The starting design is a nanobody directed against a cupin from Gammaproteobacteria. It sits on a largely hydrophobic patch formed by the target's strands and neighboring loops.

Target sequence: MKNFYFCKILSLLVLIVWSGQLYAADAPLNTTFELPAMLQGQEMRIVEVNLAPGQASSPHRHNAHVYVYVLQGEVEMQVRGGPIRRLKVGDTFYELPDDIHQVSRNVSTSAPAKFLVHMIKKAGEPATVPVP

Starting design: QVQLVESGGGLVQAGGSLKVSCAASGRTFIILIFAWFRQAPGKEREFVSGIFIGGSTKYADSVKGRFTISRDNTKNTVSLQMDSLKPEDTAVYYCAALVVFLPVTRSNPAGVYWGQGTQVTVSS

Predicted complex (target, then binder):
């Protein structure tokens, strides 16, 4: 068994002119790799999500095991039918394949929030599906 | 780097019980999945059981109802309680983990790691 390397790095060049230096910024992490045989036909997708101040998503589902890890800021998250969780840097949130993500919002009106989303899902299927 | 170390293997009579454990150590990481695989002599390695970080479990049909997987996220350990053991359960049992390193890097954002295995022998 070998570790996956990030073999296709799509570098989004963002020209940041500060102090007279030109910087190239990498795109937010968004990678997929194949899983062991017990999960054949499935893939792991890791996505870095940024929420602007006050931003919220609409209710949605992933049809996946989802693990969230908060990197920056503070967010509220809720699976439909469960409690609203307030999450800070280092806090985690988990969704089951049949869960509906009812609330996902940045609680700050002035600062962005950032979190990692790790999805174990069927290969080739959408990462996010809106629901009413 | 993550190192997985299994323990608790041994010899047990058919119908008996045994618990194997696996501890993960290394730099800062999150283990999304712990899993047990096994390999009997002359056979391919096969899935036994898995447990997701949120507690959801999966079992191979051949062990369902007899084996119970559990994890301790504080200690980064996984255990497999094996009850009603049969001679067919004789194998080397391997711990596996799907690991995400923190902070996430582009060169090694996640990977699957394996232990060295522990022998379980079920005598008739």
């Amino acid at each position: 068994m070998k570790n996956f390397y990030f073999c296709k790095i799509l570098s989004l060049l963002v020209l940041i002119v500060w102090s007279g230096q030109l910087y190239a910024a990498d795109a937010p992490l968004n990678t997929t790799f194949e899983l062991p045989a017990m999960l054949q036909g499935q893939e792991m997708r890791i996505v870095e999500v940024n929420l602007a101040p006050g931003q919220a998503s609409s209710p949605h589902r992933h049809n996946a095991h989802v693990y969230v890890y908060v990197l920056q800021g503070e967010v509220e998250m809720q699976v439909r039918g469960g409690p609203i969780r307030r999450l800070k840097v280092g806090d985690t949130f988990y969704e089951l394949p049949d869960d509906i993500h009812q609330v996902s919002r940045n609680v700050s009106t002035s600062a962005p929030a950032k979190f990692l989303v790790h999805m174990i899902k069927k290969a080739g299927e959408p990462a996010t599906v809106p629901v009413p | 780097q993550v190192q997985l170390v299994e323990s608790g293997g041994g010899l047990v009579q058919a119908g008996g019980s045994l618990k194997v454990s696996c501890a993960a150590s290394g730099r800062t990481f999150i283990i999304l999945i712990f899993a047990w695989f096994r390999q009997a002599p002359g056979k391919e390695r096969e899935f036994v059981s898995g447990i997701f970080i949120g507690g959801s479990t999966k079992y191979a049909d051949s062990v369902k109802g007899r084996f119970t997987i559990s994890r301790d996220n504080t200690k980064n350990t996984v255990s497999l309680q094996m009850d009603s053991l049969k001679p067919e359960d004789t194998a080397v049992y391997y711990c596996a983990a799907l690991v995400v390193f923190l902070p996430v890097t582009r060169s090694n954002p996640a990977g699957v790691y394996w232990g060295q295995g522990t022998q379980v022998t079920v005598s008739s």

Numbering runs sequentially along each chain, not by an antibody scheme. CDR1 lies against target Met38, Met44, Tyr67 and Tyr69, and CDR2 against target His65, Tyr94 and Ile120. CDR3 stretches from target His118 to the region between Asp26 and Pro36. All structures and binding outcomes here are computer predictions, not measurements. Each mutant edits the binder and is compared with the baseline, the best design up to that point.

## Mutant 1: position 52

Tyrosine goes in place of Phe52, a CDR2 residue resting on target His65 and Ile120. Its predicted effect is to improve binding, and the mutant becomes the baseline. The ring keeps its packing and gains a hydrogen bond to target Gln42, which probably explains the benefit.

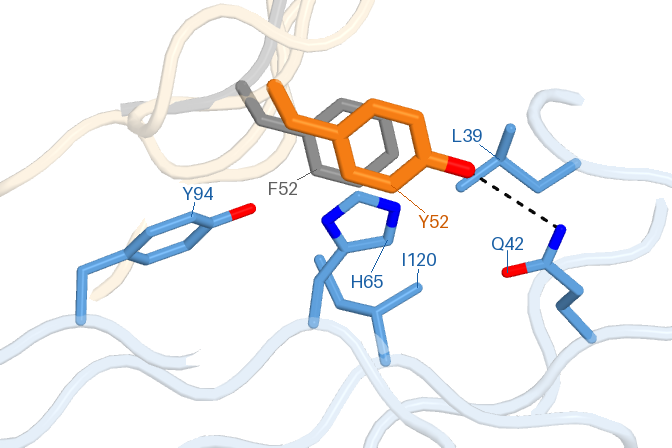
Tyrosine (orange) in place of Phe52 (gray), with target Gln42, His65 and Ile120 (blue). The close-ups each come from a single predicted structure, whose polar contacts are dashed; only those that persist from model to model count as bonds in the text.

## Mutant 2: position 100

Threonine goes in place of Val100, which sits in CDR3 against target His118. Bearing this edit, the binder is predicted to bind with about the same strength, so the baseline stands. Threonine, similar in shape to valine, keeps the contact and hydrogen-bonds to His118, without evident profit in this setting.

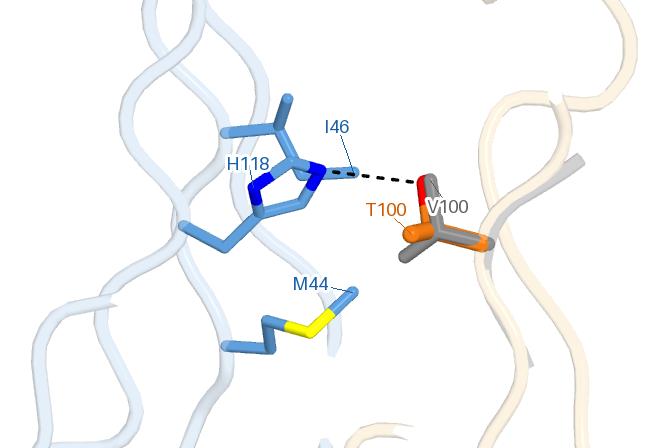
Threonine in place of Val100, with target Met44, Ile46 and His118.

## Mutant 3: position 54

The edit is valine in place of Gly54, a CDR2 residue that only grazes target Tyr94. The binder is expected to bind much as before, and the edit is dropped. Valine does pack against Tyr94, but this contact seems to add little.

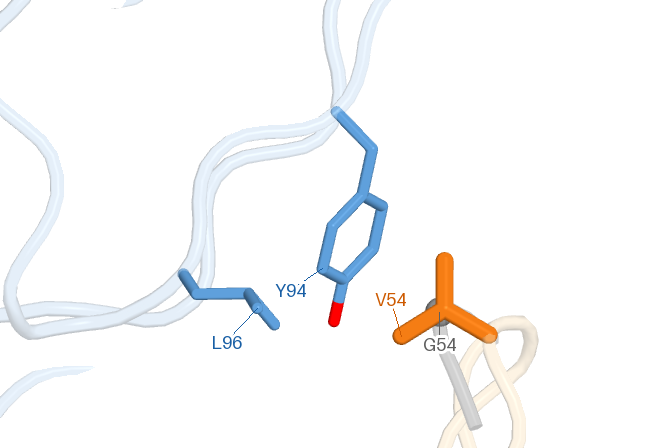
Valine in place of Gly54, with target Tyr94 and Leu96.

## Mutant 4: positions 52, 56 and 106

This mutant has phenylalanine in place of Tyr52, glycine in place of Ser56 and tyrosine in place of Arg106. Tyr52 bonds to target Gln42, and Ser56 in CDR2 brushes target His65 and Leu96. Arg106 in CDR3 bonds to the backbone of target Ala27 and lies on Leu29.

The combination appears, in the model, to impair binding and is discarded. Tyr106 rests on target Ala24 and Leu29, but the bonds to Gln42 and Ala27 are gone. Undoing the gain of mutant 1 plausibly contributes.

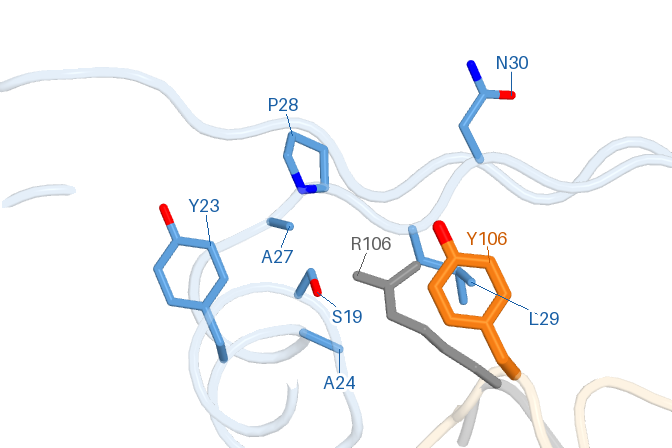
Tyrosine in place of Arg106, with target Ala24, Ala27 and Leu29.

## Mutant 5: positions 30, 100 and 105

Threonine goes in place of both Ile30 and Val100, and serine in place of Thr105. Ile30 in CDR1 contacts target Tyr67 and Tyr69, Val100 contacts target His118, and Thr105 in CDR3 has no stable partner.

The computed hold on the target is far tighter, and all three edits enter the baseline. Thr30 keeps only Tyr67, Thr100 bonds to His118, and Ser105 remains free. Binder Leu102 moves from target Tyr69 to Leu29 and Ile46, while binder Leu98 gains target Met38. Since Thr100 alone was neutral, the other edits or the combination probably account for the gain, perhaps by letting CDR3 settle differently.

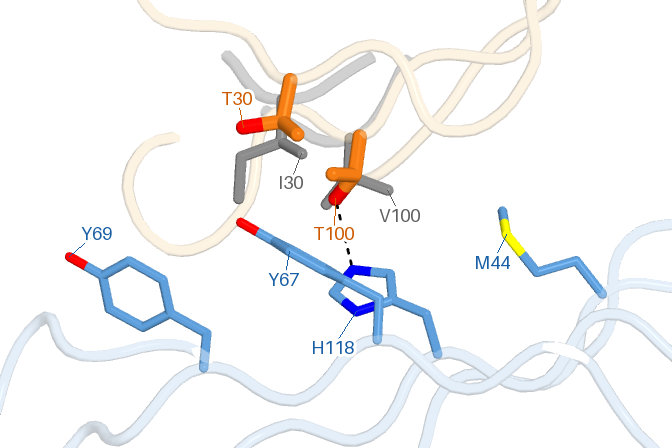
Threonines in place of Val100 and Ile30, with target Tyr67, Tyr69 and His118.

## Mutant 6: positions 54, 100 and 110

The edits are glutamine in place of Gly54 and leucine in place of both Thr100 and Ala110. The old residues respectively skim target Tyr94, bond to His118 and, from CDR3, touch Phe33.

According to the model, binding decreases sharply, and the baseline is kept. Each larger side chain finds extra packing, but the His118 bond disappears and binder Leu32 leaves target Met44 and His118. Added bulk may be displacing more useful contacts.

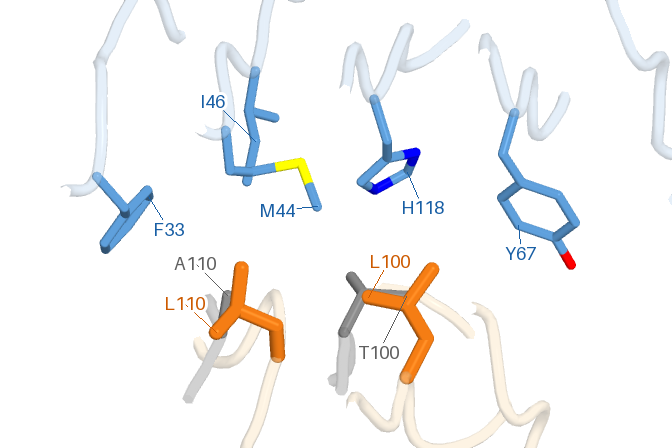
Leucines in place of Ala110 and Thr100, with target Phe33, Met44 and His118.

## Mutant 7: position 97

Phenylalanine goes in place of Ala97, at the base of CDR3 and marginally in contact with target Met38. This does essentially nothing to predicted binding and is not retained. The ring engages Met38 no better, suggesting that the position is poorly placed to reach the target.

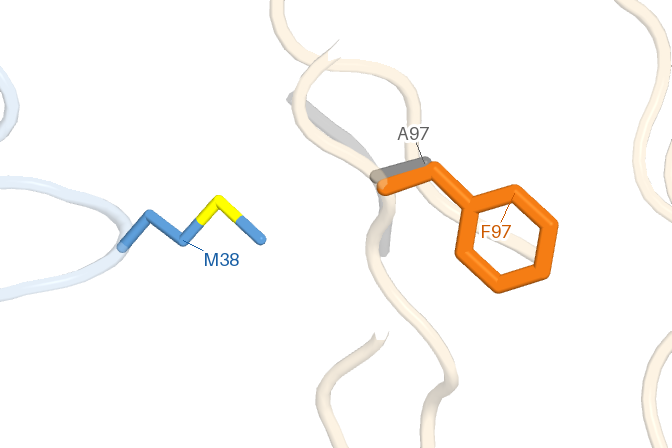
Phenylalanine in place of Ala97, with target Met38.

## Mutant 8: positions 54, 97 and 103

Tryptophan goes in place of Gly54, Ala97 and Pro103. The first two lightly touch target Tyr94 and Met38 respectively, while Pro103 in CDR3 lies on target Tyr69 and Leu71.

With these edits, the binder is predicted to bind far less strongly, and the mutant is set aside. Trp54 meets target His65 and Tyr94, Trp97 finds no lasting partner, and Trp103 retains only Tyr69. The binder shifts, possibly to accommodate the large rings.

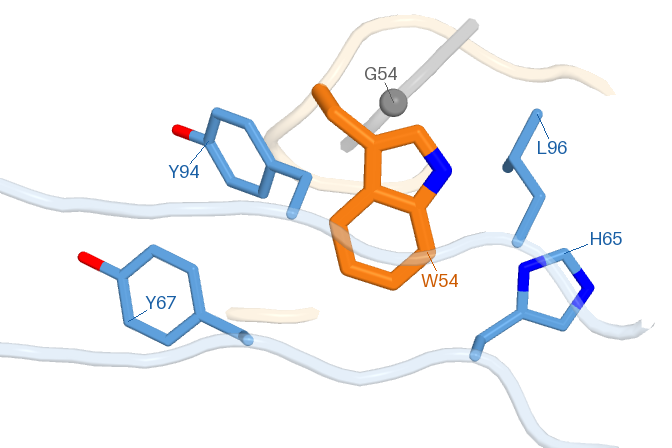
Tryptophan in place of Gly54, with target His65, Tyr67 and Tyr94.

## Mutant 9: position 106

The edit is tyrosine in place of Arg106, which now bonds to the backbone of target Ala25 and Ala27, lies on Leu29 and forms a salt bridge with Glu48. The binder is expected to bind about as readily as before, and arginine stays. Tyrosine keeps Leu29 and hydrogen-bonds to Glu48, so a positive charge seems dispensable here.

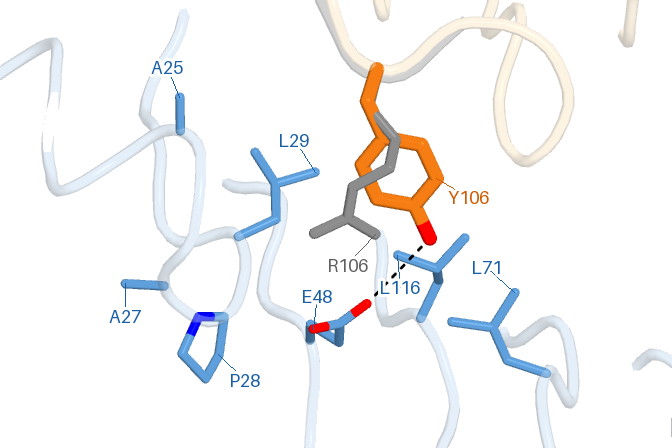
Tyrosine in place of Arg106, with target Ala27, Leu29 and Glu48.

## Mutant 10: positions 56, 98 and 100

This mutant has glutamate in place of Ser56, valine in place of Leu98 and tyrosine in place of Thr100. Ser56 brushes target His65 and Leu96, and Thr100 bonds to target His118. Leu98 in CDR3 nestles among target Leu35, Met38, Met44 and Ile120.

The set appears to impair modelled binding severely and is dropped. Glu56 bonds to His65, but Val98 reaches only Leu35, Tyr100 packs on His118 without bonding, and the binder moves. An underfilled hydrophobic site is one likely cost.

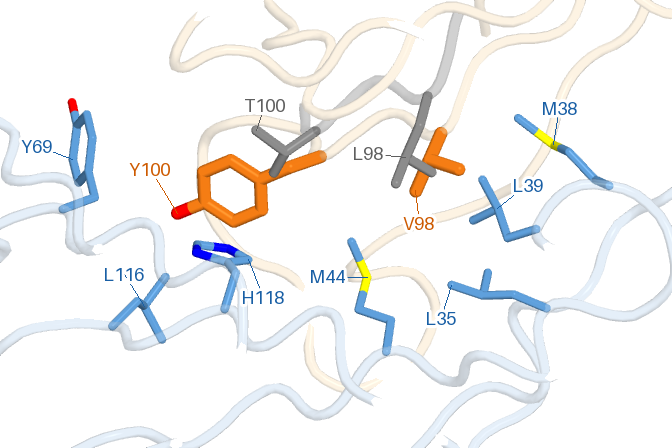
Valine in place of Leu98 and tyrosine in place of Thr100, with target Leu35, Met38, Met44 and His118.

## Mutant 11: position 100

Valine returns in place of Thr100, the hydrogen-bond partner of target His118. The predicted hold is looser, so threonine stays. Valine packs against target Met44 and His118 but cannot form the bond, and binder Leu32 and Leu98 lose Met44 and Met38 respectively. Taken with mutant 2, this suggests that the hydroxyl pays off only in the arrangement reached in mutant 5.

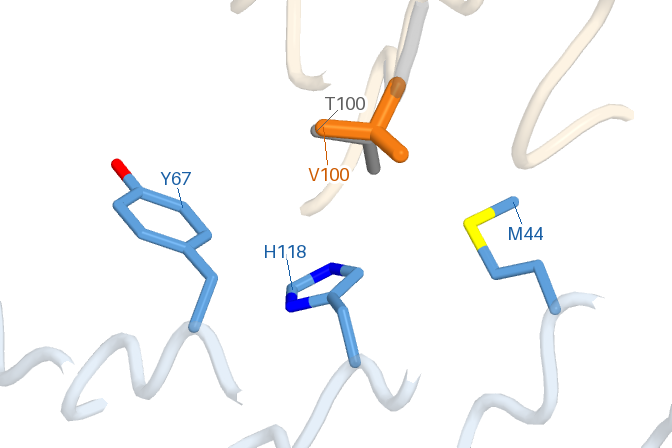
Valine in place of Thr100, with target Met44, Tyr67 and His118.

## Mutant 12: positions 30, 32 and 103

The edits are isoleucine in place of Thr30, alanine in place of Leu32 and leucine in place of Pro103. Thr30 touches target Tyr67, Leu32 in CDR1 spans target Met44, Tyr67 and His118, and Pro103 covers target Tyr69 and Leu71.

The model indicates a large decrease in binding, and none is kept. Ile30 regains Tyr69, but Ala32 reaches only Tyr67 and Leu103 has no persistent contact. Lost packing at positions 32 and 103 may both contribute.

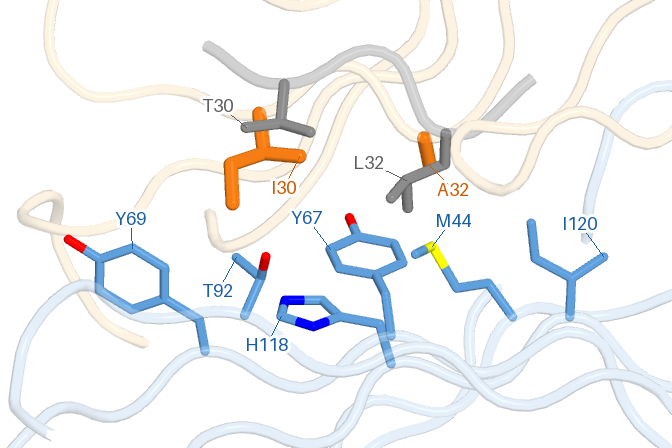
Alanine in place of Leu32 and isoleucine in place of Thr30, with target Met44, Tyr67, Tyr69 and His118.

## Mutant 13: position 109

Asparagine goes in place of Pro109, a CDR3 residue lying on target Phe33. The predicted effect is reduced binding, and proline is retained. Asparagine leaves Phe33 and merely grazes target Leu29, while binder Ile33 and Leu98 lose target Met38. Proline probably supplies both a nonpolar face and a restraint on the loop.

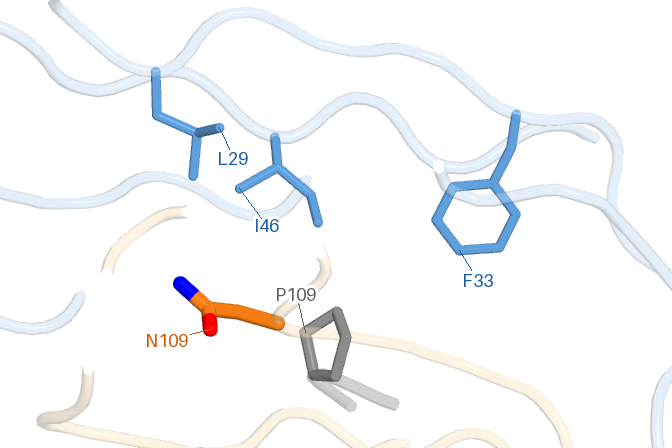
Asparagine in place of Pro109, with target Leu29, Phe33 and Ile46.

## Mutant 14: positions 32, 106 and 109

This mutant has lysine in place of Leu32, isoleucine in place of Arg106 and phenylalanine in place of Pro109. The original residues contact, respectively, the patch around target Met44, the site between Ala27 and Glu48, and Phe33.

So edited, the binder is predicted to bind much less strongly and is discarded. The model finds no reliable placement, so contacts cannot explain the result. A charge at the largely nonpolar site of Leu32 is one possible cause.

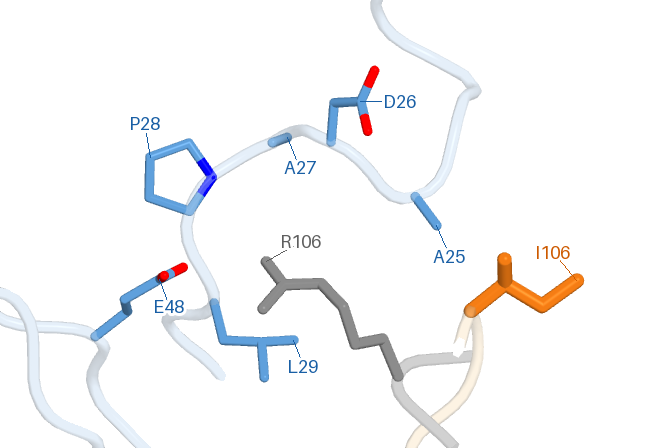
Isoleucine in place of Arg106, overlaid on the baseline pose, with target Ala27, Leu29 and Glu48.

## Mutant 15: positions 56, 109 and 112

Tyrosine goes in place of Ser56, serine in place of Pro109 and isoleucine in place of Val112. Ser56 skims target His65 and Leu96, Pro109 rests on target Phe33, and Val112 in CDR3 touches target Met38.

The binder is expected to bind far less readily, leaving the baseline unchanged. Tyr56 packs against His65, but Ser109 scarcely reaches Phe33 and Ile112 turns to target Pro36. Binder Ile33 and Leu98 also leave Met38. As in mutant 13, removing proline may unsettle CDR3.

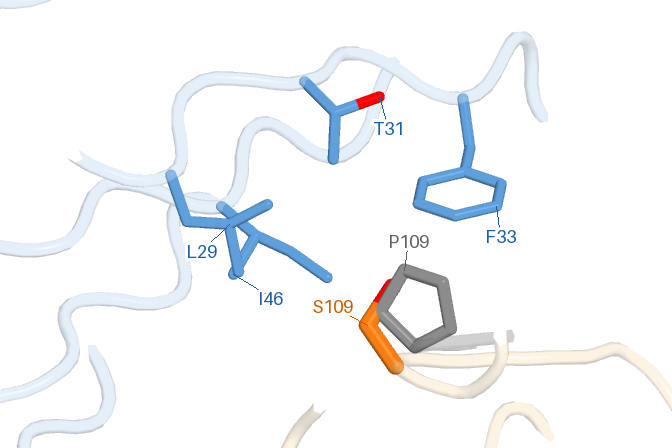
Serine in place of Pro109, with target Thr31, Phe33 and Ile46.

## Mutant 16: position 98

The edit is lysine in place of Leu98, which is surrounded by target Leu35, Met38, Met44 and Ile120. It appears to impair predicted binding greatly and is dropped. No dependable pose emerges, probably because this hydrophobic site offers nothing to compensate a buried charge.

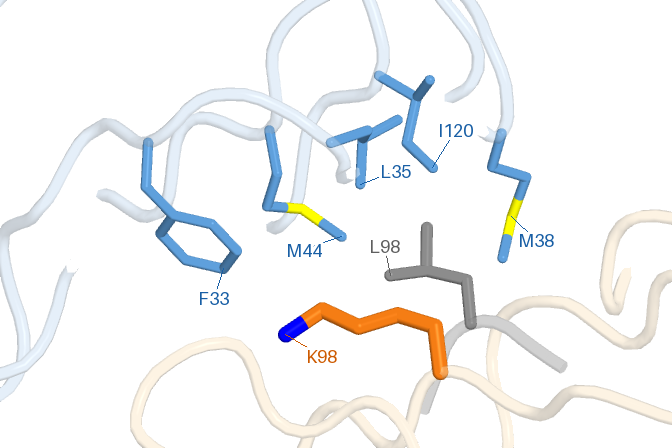
Lysine in place of Leu98, with target Leu35, Met38, Met44 and Ile120.

## Mutant 17: positions 58, 100 and 103

Serine goes in place of Lys58, and leucine in place of both Thr100 and Pro103. Lys58 in CDR2 grazes target Gln42, Thr100 bonds to target His118, and Pro103 lies on target Tyr69 and Leu71.

The computed hold is far looser, and the baseline stands. Leu100 packs against target Met44, Tyr67 and His118, while Ser58 and Leu103 make no stable contact. The extra packing seemingly cannot offset the lost bond and proline contacts.

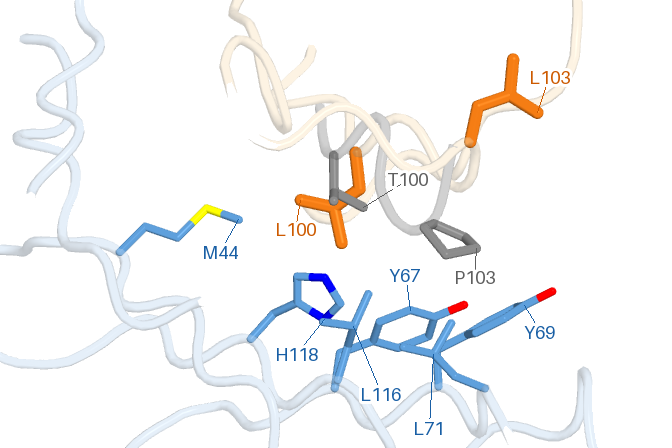
Leucines in place of Thr100 and Pro103, with target Tyr69, Leu71 and His118.

## Mutant 18: positions 30, 52 and 100

The edits are isoleucine in place of Thr30, phenylalanine in place of Tyr52 and valine in place of Thr100. Thr30 touches target Tyr67, while Tyr52 and Thr100 bond to target Gln42 and His118 respectively.

According to the model, binding falls steeply, and the mutant is not adopted. Both bonds vanish, Ile30 regains target Tyr69, the binder shifts, and its Leu102 returns to Tyr69. Only Ser105 now differs from the start, so that edit alone is unlikely to explain the earlier gain.

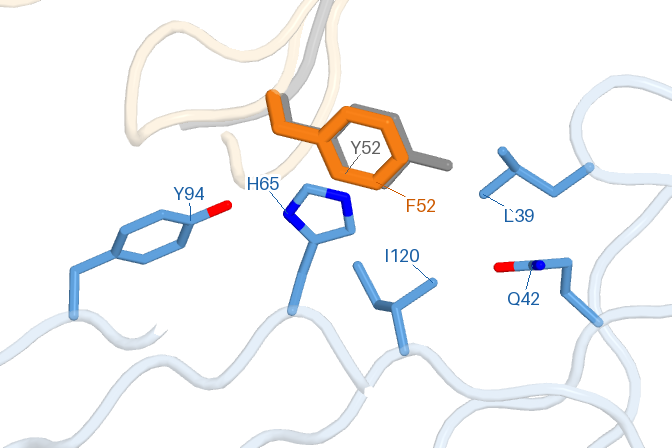
Phenylalanine in place of Tyr52, with target Gln42, His65 and Ile120.

## The final design and the target's preferences

The best design is mutant 5, carrying Thr30, Tyr52, Thr100 and Ser105. It is predicted to bind far better than the start, with a confidently modelled interface.

Final design: QVQLVESGGGLVQAGGSLKVSCAASGRTFTILIFAWFRQAPGKEREFVSGIYIGGSTKYADSVKGRFTISRDNTKNTVSLQMDSLKPEDTAVYYCAALVTFLPVSRSNPAGVYWGQGTQVTVSS

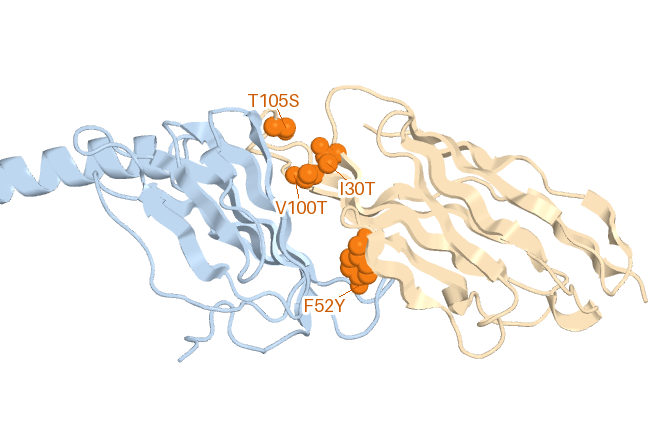
The final complex, with the target pale blue, the binder pale orange and the side chains that differ from the start as orange spheres.

The predictions favor a hydrophobic center with well-placed hydroxyls. Binder Leu98 suits the site formed by target Leu35, Met38, Met44 and Ile120, supported by binder Leu32 and Ile33. Binder Leu102 fits against target Leu29, Ile46 and Leu116. Position 52 prefers tyrosine, which reaches target Gln42, and position 100 prefers threonine against target His118 when Thr30 and Ser105 accompany it. Proline is favored at 109 against target Phe33, and probably at 103, which was only changed alongside other positions. Position 106 accepts arginine or tyrosine, each pairing with target Glu48.

The predictions argue against a charge at 98 and, less directly, against charged or shorter residues at 32, a shorter one at 98, or bulk at 100. Valine at 54 and phenylalanine at 97 bring no computed benefit. New contacts generally seem not to pay when they come at the cost of the binder's packing on target Met38 and Met44.